Interface chemistry of a minibinder against chorismate mutase

A binder at this site had to cover exposed hydrocarbon without stranding the charged and polar groups beside it. The target, a chorismate mutase from Actinomycetes, presented a mostly helical surface where leucine, valine and alanine lay among arginines, acidic residues and a histidine. The starting binder had 81 residues and three helices.

Target sequence: MATPEVSAPIESIADGRARIDEIDSQLRELIAARRNISLDIQRYRLADGGPRIEHRRETQVLTSWSDELGAGGVDVARAVLGLCRGRMVR

Starting binder: HEEEGEGEEEEEKKEREEFLVMKLIVQYHLEQRDEDDDDEEMYRILGEAYEALSDYFKNPSESNKKKVKKWMKRVYKVLLQ

Predicted starting complex, target first:
């Protein structure tokens, strides 16, 4: 039987930290997957002669994070975009 | 009578948050500028908006707020087009 519980109260600091460690592991995996997809998208855009940076799309990403998390969400999204840009040195 | 005190405080708080979000977004685009990007008009607008937003947070006068609102309209146009 599955225990699909993400909002259950923690039972101790140690329990809380273990749950945070698992969340952080999942976040790292999701960011890596996002980066691979972002790099594929960049290859498609460059092959089509499109711009290297799509300001409209990146603004949409930044605002979606800020809608959920406020100004702090913009800071997180900026870092994620930077990591996912994975730009080869020019 | 009106709940001027509390209603205005809440609106000012939301407005300051919106301005902070916009300042961070504008800053991001300015920092990521590719040297090969020749859209000088867009970056001029972003630079002016960043300055207006910075001035507002240093001194949130009505004059600075009006300047921020003026430039945010232009930023919206260049970043969402």
């Amino acid at each position: 039987m599955a225990t699909p519980e993400v909002s259950a109260p923690i039972e101790s600091i140690a329990d809380g930290r273990a749950r945070i460690d698992e969340i952080d592991s999942q976040l790292r995996e999701l960011i890596a997957a996002r980066r691979n997809i972002s790099l594929d998208i960049q290859r498609y855009r460059l092959a089509d002669g499109g711009p290297r940076i799509e300001h409209r799309r990146e603004t949409q990403v930044l605002t979606s994070w800020s809608d959920e998390l406020g100004a702090g969400g913009v800071d997180v999204a900026r870092a994620v975009l930077g990591l996912c840009r994975g730009r080869m040195v020019r | 009578h009106e709940e001027e005190g509390e209603g205005e405080e809440e609106e000012e708080k939301k407005e300051r948050e919106e301005f902070l979000v916009m300042k961070l977004i504008v800053q991001y685009h300015l920092e990521q500028r590719d040297e090969d990007d020749d859209d000088e008009e867009m970056y001029r607008i972003l630079g002016e908006a960043y300055e207006a937003l910075s001035d507002y947070f240093k001194n949130p006068s009505e004059s600075n707020k009006k300047k921020v609102k003026k430039w945010m309209k232009r930023v919206y146009k260049v970043l969402l087009q």

Every structure and every effect on binding here was predicted by computer, and none was measured. Each round applied swaps to the best binder so far, called the reference. Residues belong to the binder unless marked as the target's.

Round 1 tried Q32Y+Y43Q. Q32, on helix 1, grazed target I53 and R85, while Y43, on helix 2, hydrogen-bonded to target H55. Computed for this pair: essentially unaltered binding, so the reference stayed. Y32 rested against target R85, and Q43 lost the hydrogen bond. New contacts from D34, D37 and D38, including a bond from D38 to target H55, may have offset that loss.

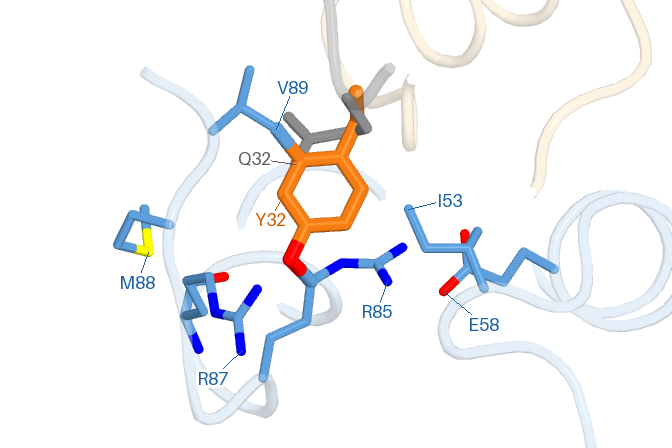
Q32Y near target I53, E58 and R85, with the old side chain gray, the new one orange and target residues blue. Dashes in these pictures mark polar contacts in a single prediction; the text follows the consensus of the predictions, so the two can differ.

Round 2 tried I25L+Q27Y on helix 1, where I25 lay against target L62 and Q27 just reached target R78. On the matter of these swaps, predicted binding suffered, and they were dropped. The variant could not be placed reliably on the target. Leucine's different branching may have fitted poorly, but the tyrosine could equally have been responsible.

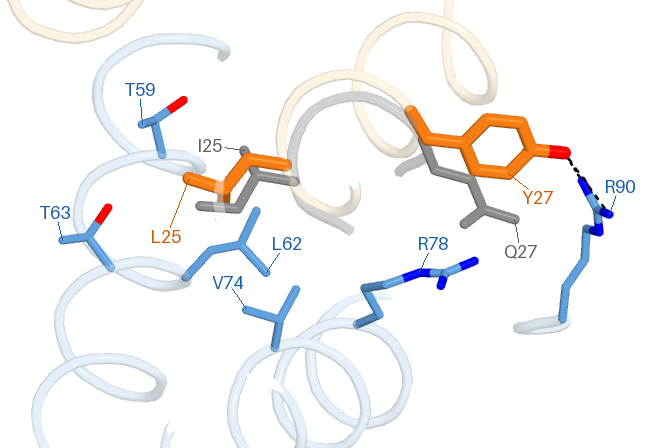
I25L and Q27Y with target T59, L62, V74 and R78.

Round 3 tried Q32E+D34E. Q32 lightly touched target I53 and R85, and loop residue D34 brushed target R52. This variant was predicted to bind about as tightly as the reference, which was retained. E32 formed a salt bridge with target R85, and E34 leaned on target R52 and I53. Exposed charge pairs often barely repay the cost of shedding water, a possible reason for the tie.

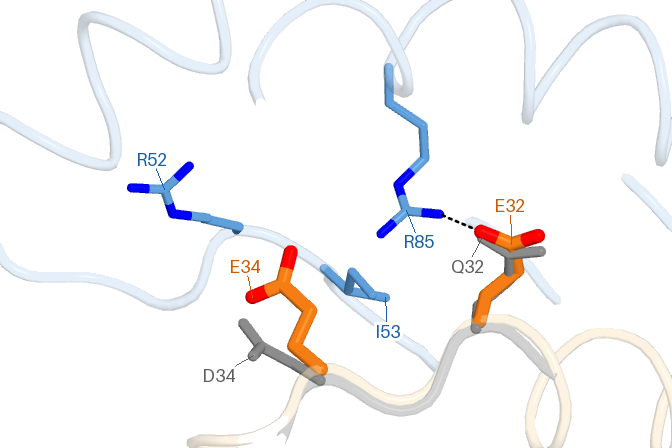
Q32E and D34E beside target R52, I53 and R85.

Round 4 tried H29F+R33Y. H29, on helix 1, lay against target H55 and hydrogen-bonded to it and to target T59; R33, in the loop, had no lasting contact. In predicted standing, the set outperformed the reference and replaced it. F29 packed against target H55, E58 and L62, and Y33 grazed target R52. Q32 also engaged target R52 and I53, and D38 formed a salt bridge with target R52. Broader nonpolar contact may have helped, as may removing a positive charge near the target's arginines.

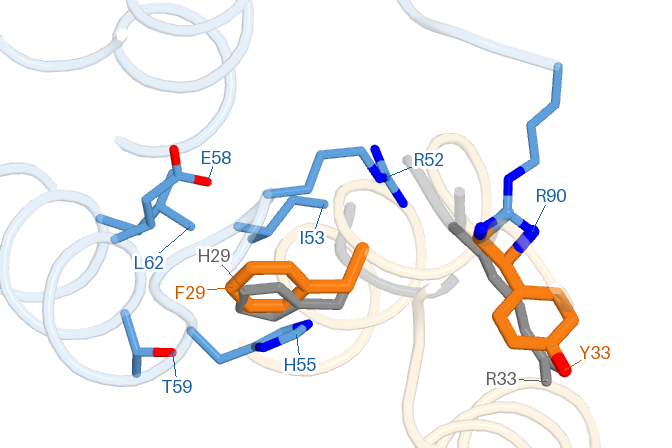
H29F and R33Y with target R52, H55, E58 and L62.

Round 5 tried Y33D+L80E. Y33 skimmed target R52, while L80, on helix 3, rested on target T59 and made a backbone hydrogen bond to target R56. As for this pair, the binder ended up with worse predicted binding, and neither swap was kept. D33 held no contact, E80 scarcely reached target R56, and the contacts recently gained by Q32 and D38 vanished. The cost could have arisen in either region.

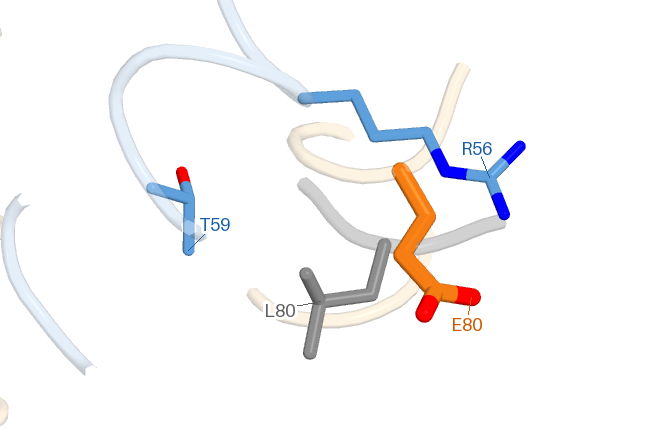
L80E beside target R56 and T59.

Round 6 tried Y28D+F29T. Y28, on helix 1, sat against target E58, L62, R78 and L81 and hydrogen-bonded to target E58 and R85. F29 covered target H55, E58 and L62. Computed for these swaps: weaker binding, leaving the reference in place. No dependable bound arrangement emerged. Two short polar side chains probably could not fill the space of two rings.

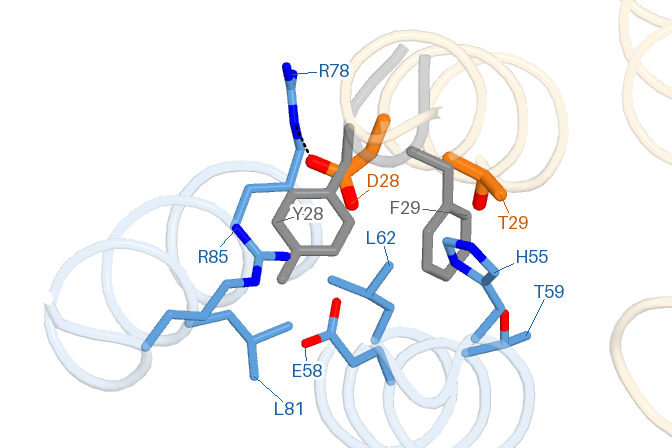
Y28D and F29T among target H55, E58, L62, R78, L81 and R85.

Round 7 tried E35M+L79F. Loop residue E35 had no regular partner, and L79, on helix 3, lay against target H55. With these swaps, modelled binding suffered, and they were discarded. The binder's position was too uncertain for contacts to explain the result, though a rigid ring might have crowded the space leucine had occupied.

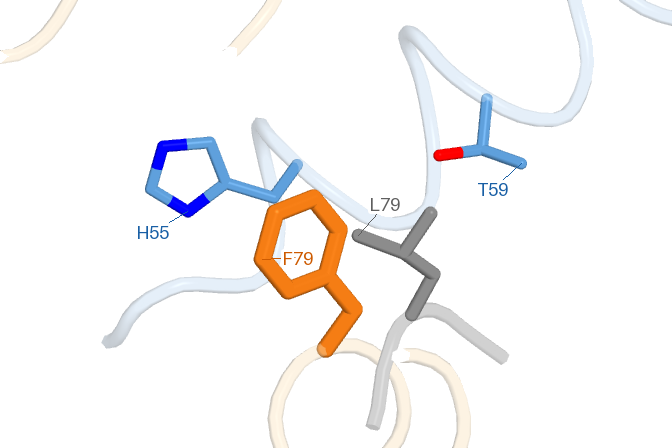
L79F near target H55 and T59.

Round 8 tried L24K+D34E. L24, on helix 1, covered target A71 and V74, and D34 made glancing contact with target R52 and R90. This variant was predicted to bind more tightly than the reference and took its place. K24 kept both nonpolar contacts and added a salt bridge to target D75. E34 paired with target R90, while V21 lost contact with target V74. Lysine plausibly suited the spot by laying its hydrocarbon stem across the patch and its charge beside an acid, although its share of the gain was not isolated.

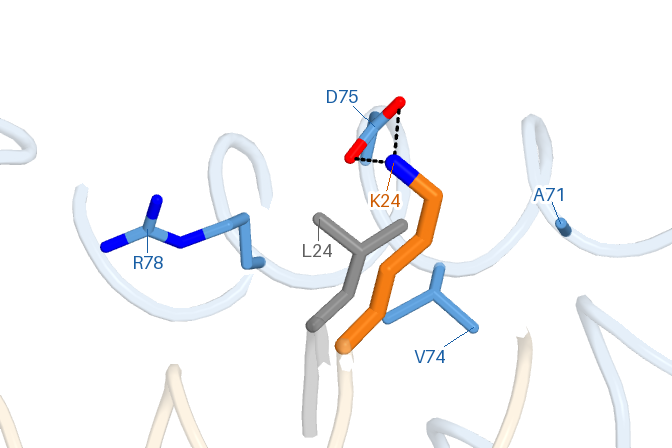
L24K with target A71, V74, D75 and R78.

Round 9 tried D39E+Q81E. Loop residue D39 brushed target H55, and terminal Q81 made a backbone hydrogen bond to target R56. In computed standing, the set roughly matched the reference and was not adopted. E39 and E81 only grazed those respective partners, and V21 regained target V74. Neither glutamate formed a salt bridge, and the lost hydrogen bond apparently mattered little or was offset.

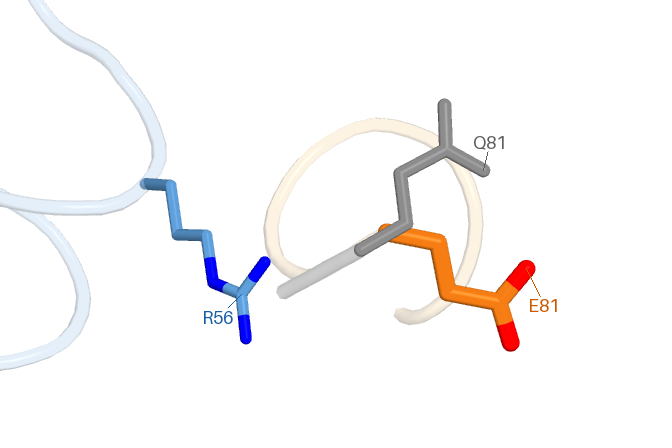
Q81E beside target R56.

Round 10 tried L20P+F29V. L20, on helix 1, rested on target A71, and F29 now spanned target I53, H55, E58 and L62. As for this pair, predicted binding ended up far worse, and the reference stood. There was no trustworthy placement to inspect. Proline lacks the backbone hydrogen a helix uses and probably disturbed helix 1, while valine offered less surface than phenylalanine.

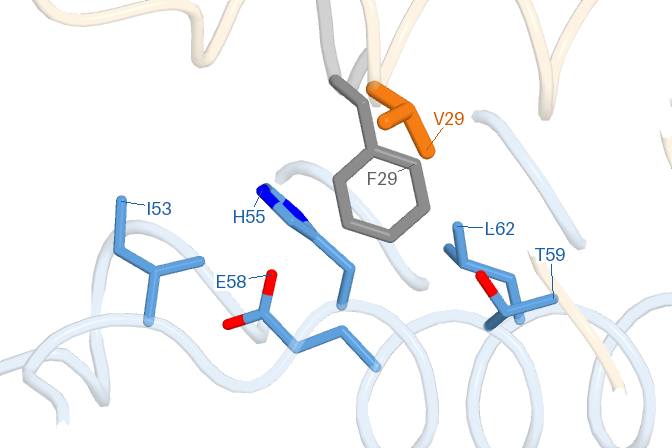
F29V facing target I53, H55, E58 and L62.

Round 11 tried V21M+I25N on helix 1. V21 sat against target S66 and A71, and I25 against target L62 and V74. Computed for the pair: much weaker binding, so both were dropped. The bound geometry was unresolved. An amide facing two hydrocarbon side chains would lack hydrogen-bond partners, and methionine may have been too long for valine's place.

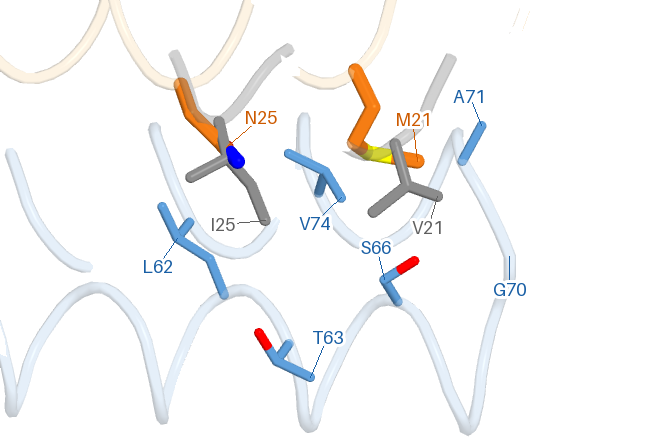
V21M and I25N with target L62, S66, A71 and V74.

Round 12 tried F29Y+L80A. F29 contacted target I53, H55, E58 and L62, and L80 contacted target T59. On the matter of these swaps, predicted binding suffered greatly, and the reference held. Y29 hydrogen-bonded to target H55 and T59 but kept only its packing against the histidine, and A80 just reached target R56. Q32 lost target R52 and I53, and Y43 lost its bond to target H55. Satisfying the new hydroxyl may have shifted the ring, while alanine gave up leucine's packing.

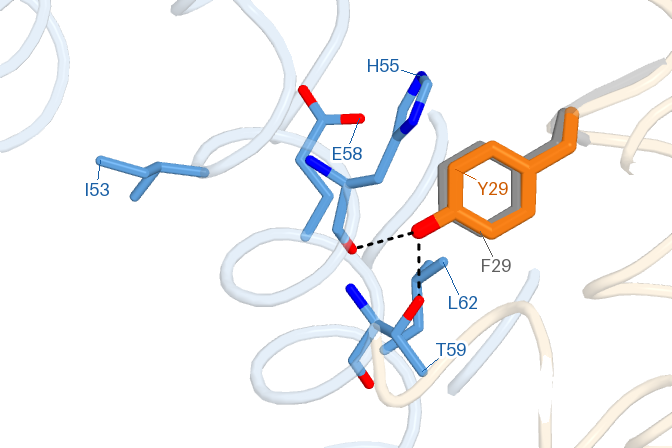
F29Y among target I53, H55, E58, T59 and L62.

Round 13 tried L20Q+D39G. L20 lay on target A71, and D39 lightly touched target H55. This variant was predicted to bind less tightly than the reference and was set aside. Q20 still met target A71 and G39 had no stable contact, but Q32 lost its interactions with target R52, I53 and R85. Glycine may have loosened the loop, or glutamine may have been a poorer cover for the alanine methyl group.

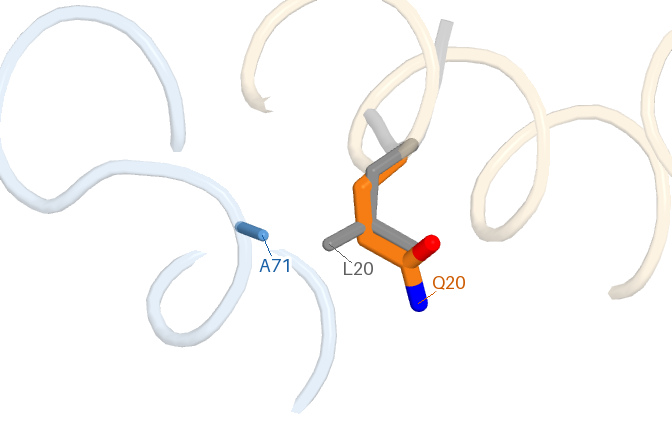
L20Q beside target A71.

Round 14 tried K24W+L80E. K24 ran across target A71 and V74 to its salt bridge with target D75, and L80 rested on target T59. In predicted standing, the set underperformed the reference and went no further. W24 touched the same three residues without the salt bridge, and E80 only skimmed target R56. V21 gained target V74, but F29 lost target L62. L80E had now appeared in two weaker variants, suggesting a cost of its own without proving one.

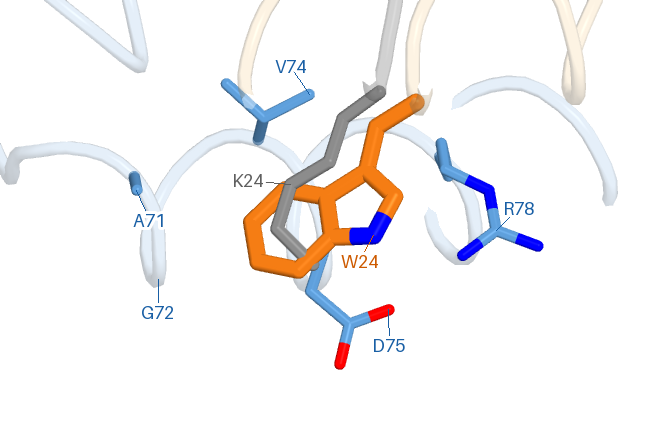
K24W with target A71, V74, D75 and R78.

Round 15 tried E17Q+F29S. E17, on helix 1, hydrogen-bonded to the backbone of target A71, and F29 covered target I53, H55, E58 and L62. As for these swaps, the binder ended up with worse computed binding, and neither was retained. Q17 merely brushed target A71, as S29 did target H55 and T59. D37 and V78 gained hydrogen bonds, but Y43 lost its bond and Q32 lost target R52 and I53. The gains apparently did not repay the losses.

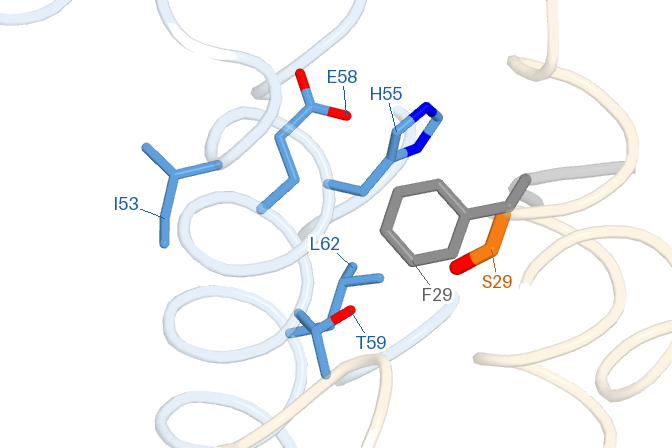
F29S near target H55, E58, T59 and L62.

Round 16 tried F29N+Q32L. F29 had the same four partners, while Q32 leaned on target I53, hydrogen-bonded to target R85 and made a backbone bond to target R52. Computed for this pair: about the same binding, with no change of reference. N29 lay against target H55 and hydrogen-bonded to target H55 and T59, much as the original histidine had. L32 kept the packing on target I53. A well-placed amide, perhaps helped by the leucine, seemed able to stand in for the ring.

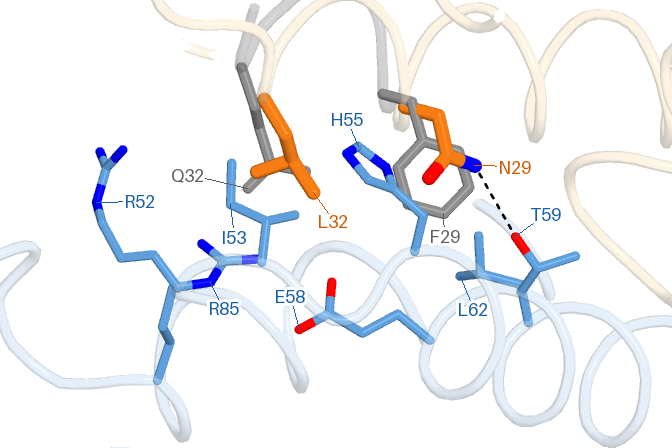
F29N and Q32L with target R52, I53, H55, T59 and R85.

Round 17 tried Q32E+Y50F. Q32 engaged target R52, I53 and R85, whereas Y50, on helix 2, had no persistent target contact. With these swaps, predicted binding improved, and the variant became the reference. E32 kept the backbone bond to target R52 and formed a salt bridge with target R85; F50 also lacked a steady partner. Charge pairing was a plausible cause, but Q32E had been part of a tie in round 3, so the changed surroundings or an indirect effect of F50 may have mattered.

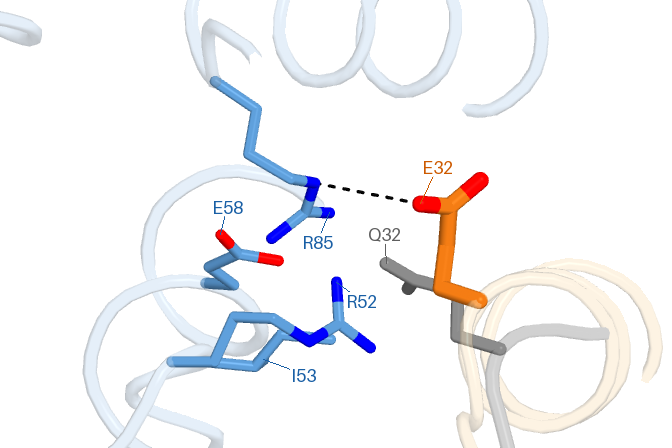
Q32E beside target R52, I53, E58 and R85.

Round 18 tried E31Y+L80F. E31, on helix 1, grazed target R78, and L80 sat on target T59. This variant was expected to bind less tightly than the reference and was dropped. Y31 made no lasting contact, although F80 packed on target T59 and T63 and made a backbone bond to target R56. E32 traded target R52 and R85 for target R78, which also came close to the like-charged K24. Disturbed charge pairing may have outweighed the added packing.

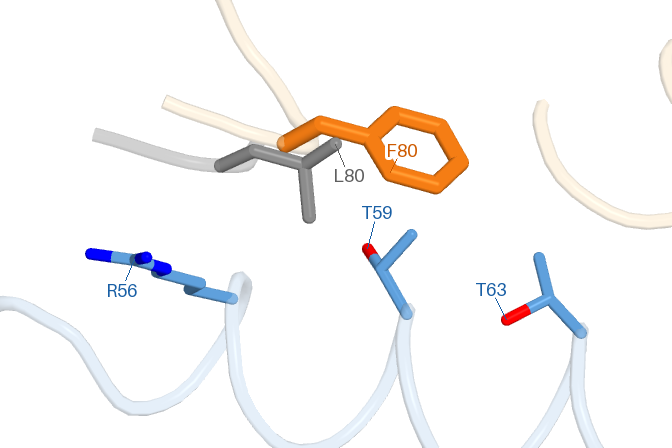
L80F with target R56, T59 and T63.

Round 19 tried D39Y+M72A. D39 just reached target H55, and M72, on helix 3, had no regular target contact. In predicted standing, the set outperformed the reference and was adopted. Y39 packed against target R52 and H55, while A72 gained no partner. E31 and E32 engaged target R78, and Y33 hydrogen-bonded to target E58, although E32 and E34 let go of target R52. A ring against flat arginine and histidine groups plausibly helped, but an indirect contribution from A72 could not be excluded.

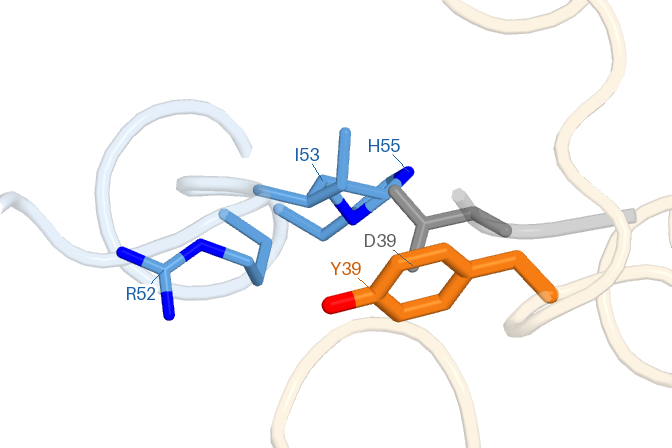
D39Y beside target R52, I53 and H55.

That variant was the best overall, carrying L24K+H29F+Q32E+R33Y+D34E+D39Y+Y50F+M72A. It was predicted to bind far better than the starting design, with a confidently modelled interface.

Final binder: HEEEGEGEEEEEKKEREEFLVMKKIVQYFLEEYEEDDDYEEMYRILGEAFEALSDYFKNPSESNKKKVKKWAKRVYKVLLQ

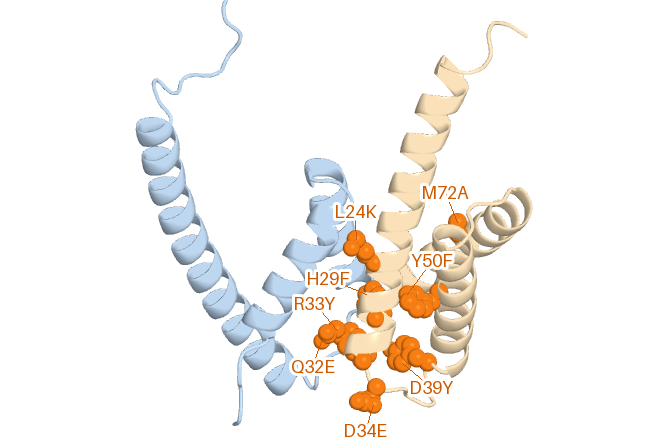
The whole final complex, with the target pale blue, the binder pale orange and side chains that differ from the start as orange spheres.

The predictions favored a helix 1 face with L20, V21 and I25 over the largely nonpolar strip of target L62, S66, A71 and V74. Beside them, Y28 combined broad packing with hydrogen bonds to target E58 and R85. Phenylalanine suited position 29, though asparagine paired with L32 did about as well. Around this core, the favored side chains complemented the target's charges: lysine at 24 for target D75, and glutamates at 31 and 32 for target R78, with E32 also reaching target R85. E17 hydrogen-bonded to the backbone of target A71, and Y33 to target E58 and R85. Target H55 was surrounded by the aromatic and nonpolar side chains of F29, Y39, M42, Y43 and L79, with L80 on neighboring target T59.

Because the swaps came in pairs, the warnings apply most firmly to those combinations. The largest predicted losses came with proline at 20 plus valine at 29, methionine at 21 plus asparagine at 25, and tyrosine at 29 plus alanine at 80. Every variant replacing L79 or L80 also fared worse, as did those removing the charge at 17, 24 or 31. Overall, the predictions favored preserving the shape of the nonpolar core and adding matched charges and aromatic contacts at its edges.